# Substitutions at a loop-built site on a nitrite reductase subunit

A site made of loops poses a particular chemical problem. It offers a binder small patches of nonpolar side chain, which reward close-fitting greasy or aromatic groups, and between them stretches of backbone whose polar groups need hydrogen-bonding partners. A binder must satisfy both at once.

The target here is the small subunit of nitrite reductase [NAD(P)H] from Gammaproteobacteria, and its sequence may be one domain of the protein. The binder is a nanobody, which meets the target mainly through three loops, CDR1, CDR2 and CDR3. Both the structures and the outcomes described below are computed, from predicted complexes judged at the binding interface, and nothing here has been measured.

Target sequence: MNSKVHLDNMNSAGWQDVCATDDVMPGTGVAARIQGIQVALFHTEDGFFAIANHDPFSDANVLSRGILGDISGKLVVASPVYKQHFCLHTGICLEDMTVALPTWPVTVRDGRVLVSHQARLV

Starting nanobody: QVQLQESGGGLVQAGGSLRLSCAASEHISSFFVLGWFRQAPGKEREFVAAILVAYGITYYADSVKGRFTISRDNAKRTQYLQMSSLKPEDTAVYYCAATTKGAHLTRPGTFDYWGQGTQVTVSS

Computed backbone of the complex, before any changes:
Amino acid sequence: MNSKVHLDNMNSAGWQDVCATDDVMPGTGVAARIQGIQVALFHTEDGFFAIANHDPFSDANVLSRGILGDISGKLVVASPVYKQHFCLHTGICLEDMTVALPTWPVTVRDGRVLVSHQARLV
Amino acid sequence: QVQLQESGGGLVQAGGSLRLSCAASEHISSFFVLGWFRQAPGKEREFVAAILVAYGITYYADSVKGRFTISRDNAKRTQYLQMSSLKPEDTAVYYCAATTKGAHLTRPGTFDYWGQGTQVTVSS
Repeated sequence: MNSKVHLDNMNSAGWQDVCATDDVMPGTGVAARIQGIQVALFHTEDGFFAIANHDPFSDANVLSRGILGDISGKLVVASPVYKQHFCLHTGICLEDMTVALPTWPVTVRDGRVLVSHQARLV
Repeated sequence: QVQLQESGGGLVQAGGSLRLSCAASEHISSFFVLGWFRQAPGKEREFVAAILVAYGITYYADSVKGRFTISRDNAKRTQYLQMSSLKPEDTAVYYCAATTKGAHLTRPGTFDYWGQGTQVTVSS
């Protein structure tokens, strides 16, 4: 089976092949570009999560360098600059609920991390 | 190109009610946040209400809490602002707004798409 042809079919179905699962160590994140938007992709014990890389409090693309954690049962990333926490499921800032970032669906197929072209929809 | 169009504005007596509608050229589930802003003559455009579309979480300016309700109907590609207990201070042009990008949900600069506005006038 030709892996390039298979992954090209996923791209035409609205998914972008970003990396291998092993390219992101558990507990860490990397920056990726999805349809022109810089996205932070995290490898957590619950799987892969993607959230906008732009931190609106520091006005910098830094969330991929943030620290993963759990606060009151919520999986979060803490910004490396001012330490605000964003829920990886919802994108909502824990310290200020009027601040929220989009998240992207992520799936794994054939050892590849695929991120949706579109941020999470209802 | 995304287009938003408000309707339902008009003249209403103080204490009355009015429902504003905002029709979108795309499914409203395509947006991260939908919002309403207003601008009175000589004032800056101010936040009124927003909804985080995926989760149904709503936000309101303190001046309208308990009186205004934001909602949407995905099938009709429409968001609504139900206004009750209207006051003369609510007189303004009301704008619907949307974004796919998010961040500061109560700031106009967050929103990429805007309607042309609809006038609401509340007489005393």

Residues are numbered sequentially along each chain, not by an antibody scheme. In the starting model, the binder's F32 (CDR1) lies against the target's A100, L101 and P102. From CDR2, L52 meets I92 and A100, V53 meets V122, and the side chains of Y55 and Y59 hydrogen-bond to the backbone of H89 and M97. CDR3 runs along P56 and the stretch from T98 to A100. Each step below alters the working design, meaning the best-ranked design so far.

## 1. G102P

G102 sits in CDR3 of the binder, where it only grazes the target's A100. The substitution replaces the most flexible residue with the most rigid.

The variant ranks far lower than the starting design, which remains the working design. The model finds no reliable placement for P102, so its contacts cannot be read. A likely reason is that proline's stiffness does not suit the path of the loop here.

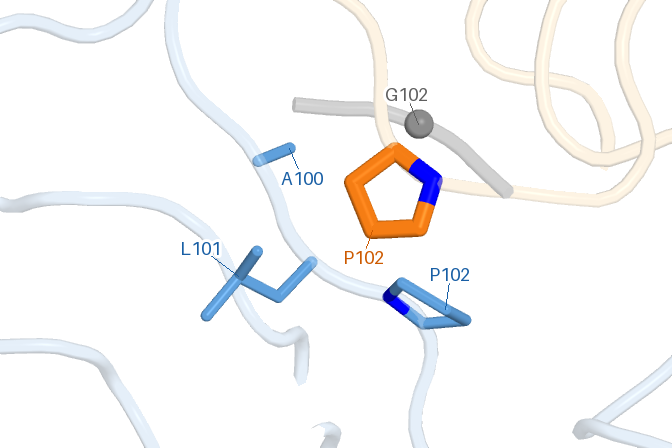
Close-up of G102P laid onto the earlier design's pose, with the old side chain gray, the new one orange and the target's A100, L101 and P102 blue. The close-ups each come from a single predicted structure, whose polar contacts are dashed; the description keeps to bonds found in a majority of the models.

## 2. A103W

The next residue in CDR3, A103, hydrogen-bonds through its backbone to the backbone of the target's A100. Tryptophan puts a large aromatic side chain where there was a single methyl group.

This step is predicted to be severely damaging, and the starting design is kept. Again the variant has no trustworthy pose. The sheer size of tryptophan is the probable obstacle at a position whose known contribution comes from the backbone.

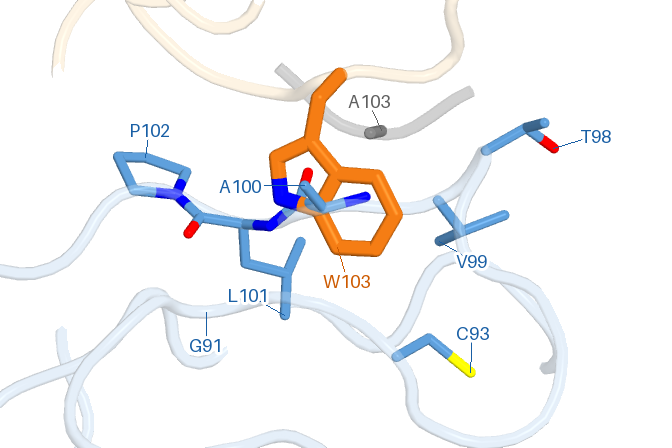
Close-up of A103W laid onto the earlier design's pose, with the target's G91, C93, T98, V99, A100, L101 and P102.

## 3. L105N

L105, also in CDR3, does two jobs: its backbone pairs with that of the target's T98, and its side chain rests against T98 and A100. Asparagine is of similar size but polar.

By the model, the variant is much less likely to bind, and the working design does not change. No dependable contacts can be assigned to N105. The loss may reflect a polar amide standing in for a greasy side chain.

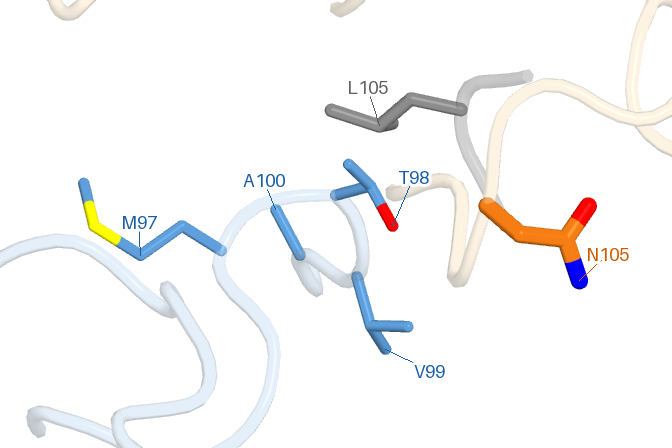
Close-up of L105N laid onto the earlier design's pose, with the target's M97, T98, V99 and A100.

## 4. Y59S

Y59 lies in CDR2. Its side chain hydrogen-bonds to the backbone of the target's M97 and also covers M97 and T98. Serine keeps a hydroxyl group but has no ring.

A large predicted loss follows, so Y59 stays. The model does not place the variant with confidence, but the missing aromatic surface is a reasonable suspect, since a hydroxyl alone does not preserve the ranking.

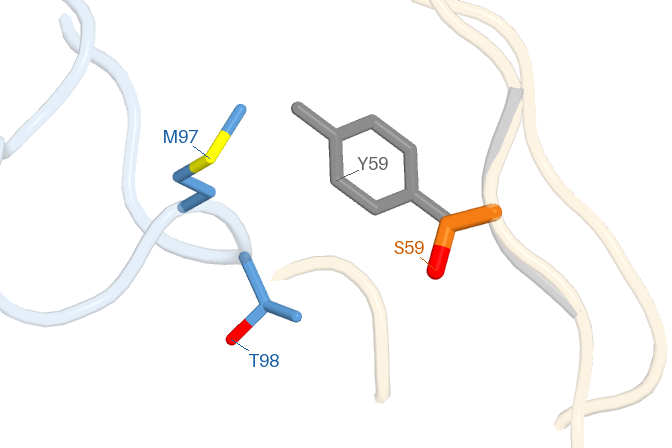
Close-up of Y59S laid onto the earlier design's pose, with the target's M97 and T98.

## 5. H104Y

In CDR3, the side chain of H104 hydrogen-bonds to the backbone of the target's P56 and lies against P56 and V99. Tyrosine is also aromatic, but larger, with a hydroxyl at its tip.

The substitution is predicted to weaken binding greatly, and the working design still carries H104. With no reliable pose for Y104, the cause stays uncertain; perhaps the added hydroxyl is poorly accommodated beside these nonpolar residues.

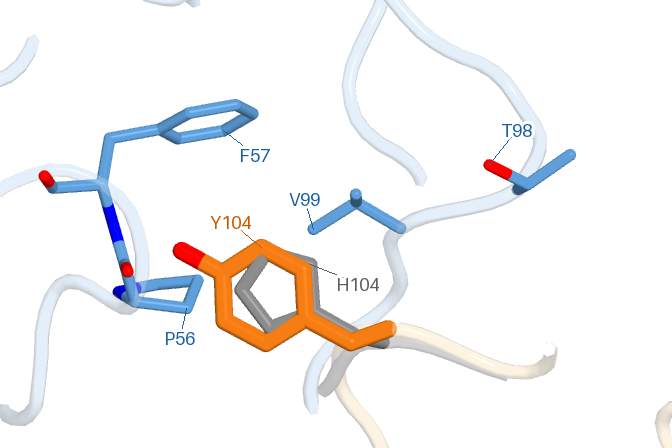
Close-up of H104Y laid onto the earlier design's pose, with the target's P56, F57, T98 and V99.

## 6. V53W + A103I + T106Q

Three substitutions come together here. In the working design, V53 (CDR2) touches the target's V122, A103 (CDR3) makes its backbone hydrogen bond to A100, and T106 (CDR3) leans on T98. All three replacements are bulkier than the residues they displace.

The combination ranks far below the working design and is dropped. None of the new side chains has a dependable position. Added bulk may be the common difficulty, but the step cannot say which substitution does the harm, or whether all do.

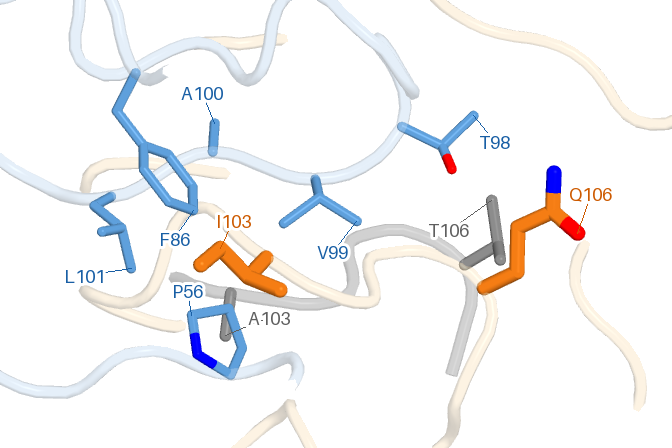
Close-up of A103I and T106Q laid onto the earlier design's pose, with the target's P56, F86, T98, V99, A100 and L101.

## 7. F32R

F32, in CDR1, covers a nonpolar patch of the target formed by A100, L101 and P102. Arginine is long, flexible and positively charged.

The variant is less likely to bind, by the model, though the drop is smaller than in the steps before it. F32 is retained. The new contacts cannot be read with confidence, but a charged group is a poor chemical match for such a patch, which probably contributes.

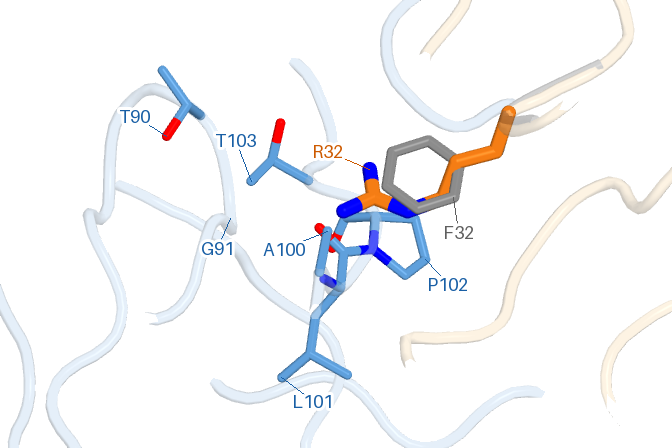
Close-up of F32R laid onto the earlier design's pose, with the target's T90, G91, A100, L101, P102 and T103.

## 8. Y55H

Y55 belongs to CDR2. Its side chain hydrogen-bonds to the backbone of the target's H89, and it rests on T90. Histidine has a smaller ring and no hydroxyl.

This substitution is predicted to be advantageous, and the working design now carries H55. The hydrogen bond to H89 disappears, yet H55 keeps T90 and adds contact with the target's R120, which the neighboring A54 also meets. The smaller ring may let this part of CDR2 settle closer to R120, enough to offset the lost bond.

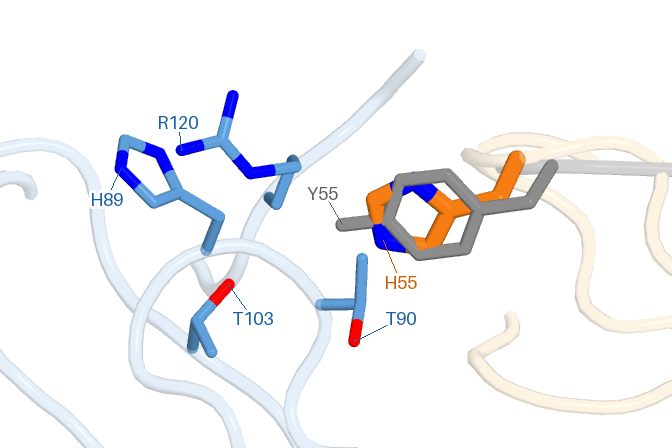
Close-up of Y55H, with the target's H89, T90, T103 and R120.

## 9. T100N

T100, near the start of CDR3, makes only slight contact with the target's P102. Asparagine is likewise polar and uncharged.

The substitution is tolerated: the predicted ranking is essentially level, and the working design keeps T100. N100 grazes P102 just as threonine does. Similar chemistry at a lightly engaged position plausibly accounts for the small effect.

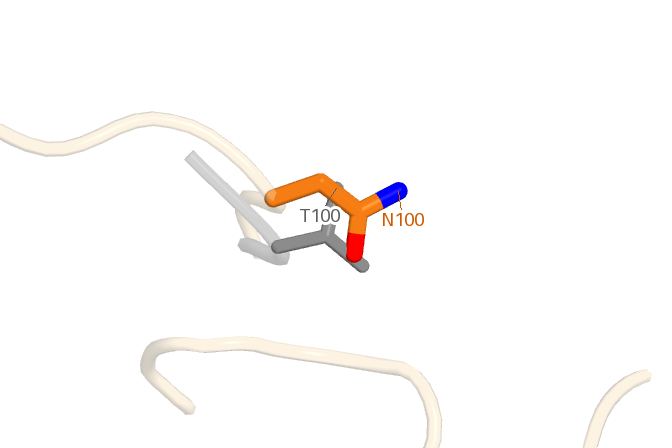
Close-up of T100N, where no target residue is close enough to be drawn.

## 10. V53G + H104F + F111Y

Another three substitutions are made together. In the working design, V53 no longer has a steady contact with the target, H104 lies against P56 and V99, and F111, in CDR3, touches nothing on the target consistently.

The trio brings a large predicted gain and is carried forward whole. F104 now reaches the target's F57 as well as P56 and V99, while G53 grazes R120, L121 and V122. Elsewhere, the backbone of F31 pairs with that of V122, and L34 and R72 also meet V122. Y111 still has no steady contact. A nonpolar ring suits the surface around F57, which may be part of the gain, but the three effects cannot be separated.

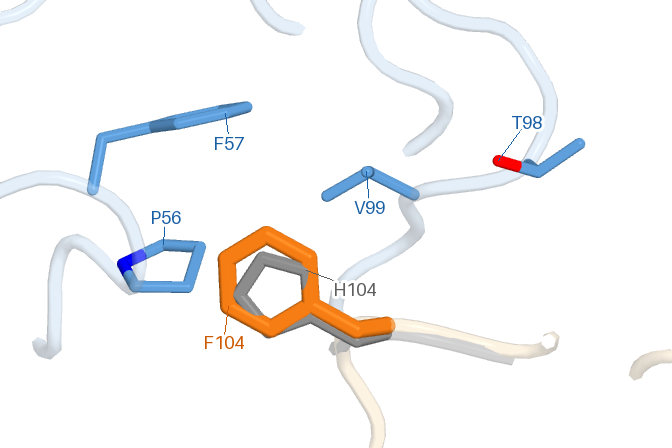
Close-up of H104F, with the target's P56, F57, T98 and V99.

## 11. A103T

A103 returns to the test, now touching the target's P56 as well as keeping its backbone hydrogen bond to A100. Threonine is modestly larger and adds a hydroxyl.

The variant ranks lower, so alanine stays. T103 shows the same listed contacts as A103, which therefore do not explain the loss. The extra size may be unwelcome here, though that remains a guess.

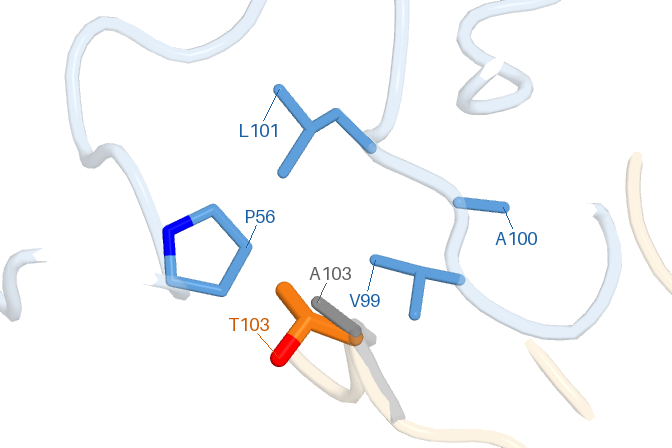
Close-up of A103T, with the target's P56, V99, A100 and L101.

## 12. F31V + G53K + A54M

This step alters three residues near the target's end. F31 (CDR1) pairs through its backbone with V122; G53 (CDR2) grazes R120, L121 and V122; A54 (CDR2) touches R120 and pairs through its backbone with L121.

Together the substitutions are predicted to be highly damaging, and none is kept. V31 has no steady contact, K53 only skims V122, and M54 retains R120 but loses the backbone bond to L121. L34 and R72 also let go of V122. Placing a positive lysine near the positive R120 may be unfavorable, but no single substitution can be blamed.

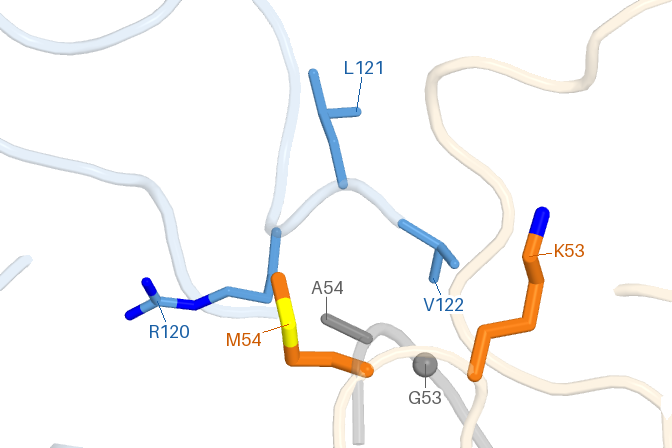
Close-up of A54M and G53K, with the target's R120, L121 and V122.

## 13. I28T

I28, in CDR1, barely reaches the target's V122. Threonine is smaller and more polar.

The model ranks this variant higher, and T28 joins the working design. T28 itself has no steady contact. Around it, S30 and N74 now touch V122, while L34 no longer does. Isoleucine was making little use of its greasy side chain, so a polar residue may simply cost nothing here; the direct contacts do not settle the matter.

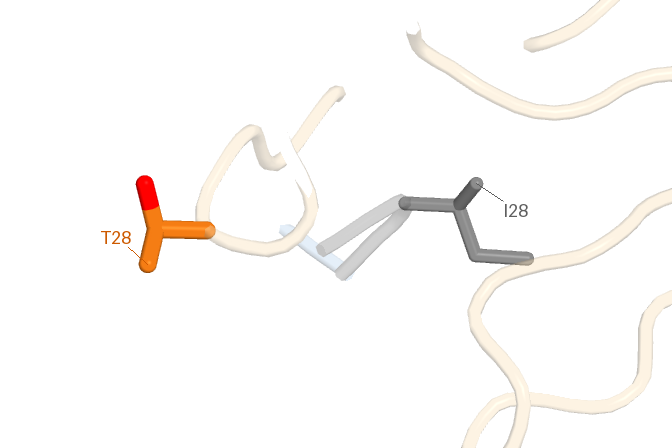
Close-up of I28T, with the old binder laid onto the new pose and no target residue close enough to be drawn.

## 14. G53V

G53, in CDR2, now makes only a light contact with the target's V122. Valine restores the starting residue, this time in the altered surroundings.

The result is a large predicted loss, and G53 remains. V53 does rest on V122, but S30 loses its contact with that residue and F31 its backbone hydrogen bond. The bulk of valine perhaps crowds out these CDR1 contacts, a poor exchange for one nonpolar touch.

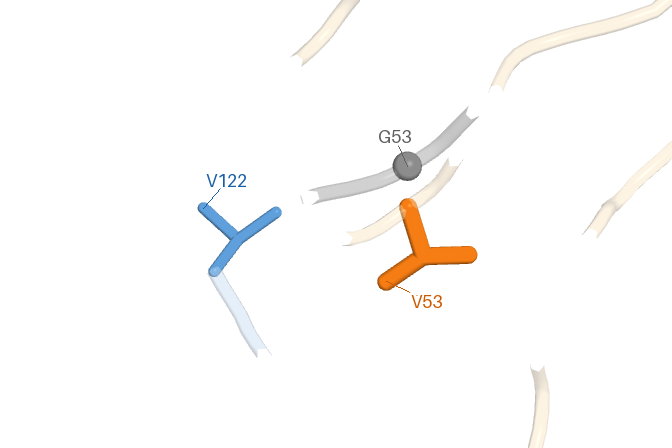
Close-up of G53V, with the target's V122.

## 15. F32W

F32 still covers the target's A100, L101 and P102. Tryptophan keeps the aromatic, nonpolar character but is larger.

The substitution ranks far lower, and phenylalanine is kept. W32 holds all three contacts, and L34 gains V122, I57 gains T90, and the side chain of H55 gains a hydrogen bond to the backbone of H89. Against this, S30 loses L121 and V122, and L52 loses I92. The larger ring may shift the neighboring loops, with more lost than gained.

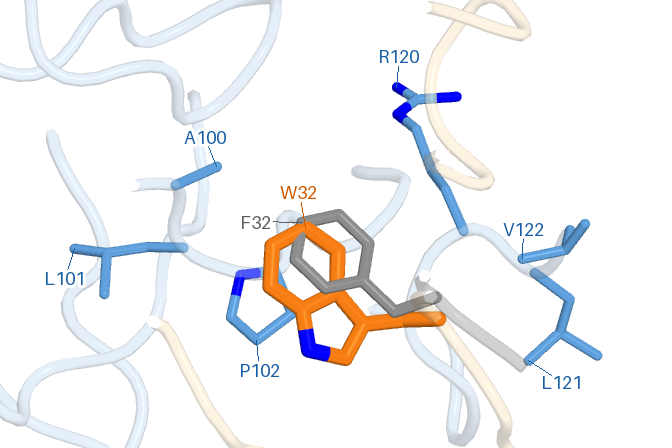
Close-up of F32W, with the target's A100, L101, P102, R120, L121 and V122.

## 16. Y59K

Y59 in CDR2 still hydrogen-bonds through its side chain to the backbone of M97 and covers M97 and T98. Lysine is long and charged, without a ring.

The variant is far less likely to bind, by the model, and Y59 stays. K59 has no reliable placement. As with serine, the aromatic surface is gone, which is the likeliest common reason.

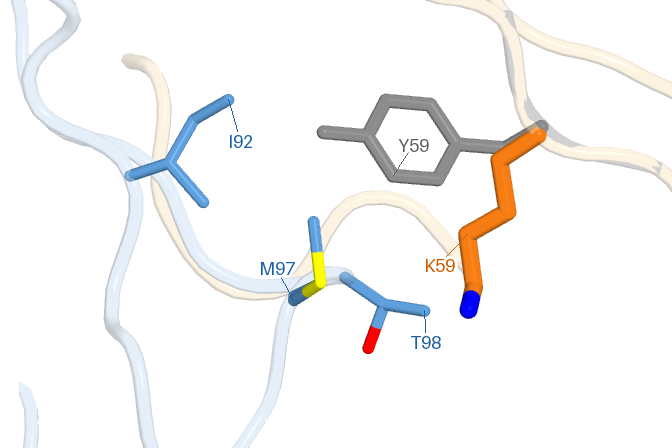
Close-up of Y59K laid onto the earlier design's pose, with the target's I92, M97 and T98.

## The resulting design

The best-ranked design carries I28T + V53G + Y55H + H104F + F111Y and ranks far above the starting nanobody. Its modelled interface is confident, although whether it binds in reality is unknown.

Final nanobody: QVQLQESGGGLVQAGGSLRLSCAASEHTSSFFVLGWFRQAPGKEREFVAAILGAHGITYYADSVKGRFTISRDNAKRTQYLQMSSLKPEDTAVYYCAATTKGAFLTRPGTYDYWGQGTQVTVSS

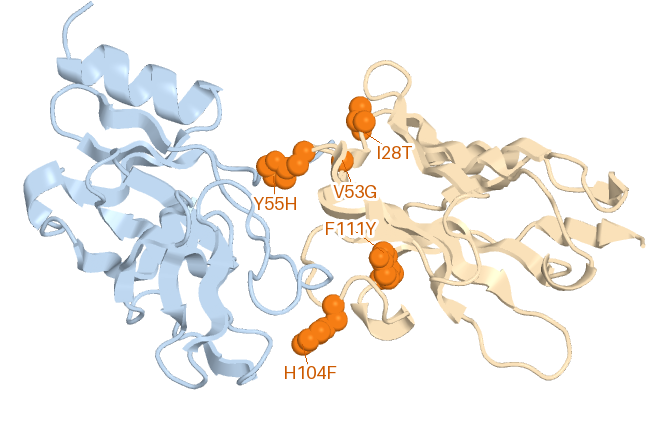
The whole final complex, with the target pale blue, the binder pale orange and the side chains that differ from the start shown as orange spheres.

## What this target wants from a binder

The predictions favor a phenylalanine at binder position 32, against the target's A100, L101 and P102; both a charged and a larger aromatic replacement rank lower. They favor tyrosine at 59, where ring and hydroxyl together serve M97 and T98. In CDR3, they favor glycine at 102, a small alanine at 103 and a greasy leucine at 105, alongside backbone pairing with T98 and A100. Every larger residue tried at 103 ranks lower, although isoleucine was tried only in combination.

Near R120 and V122, histidine at 55 outranks tyrosine, and glycine at 53 is preferred to valine in the later design. Phenylalanine at 104 suits P56, F57 and V99, but its support comes from a combined step, so its own share is unknown. Threonine at 28 is favored despite having no steady contact, and position 100 accepts threonine or asparagine alike.

What the predictions advise against is bulk at 53 and 103, rigidity at 102, charge at 32 and the loss of the ring at 59. They also suggest that one added contact is a poor guide by itself: V53 and W32 both hold their places on the target while contacts elsewhere give way.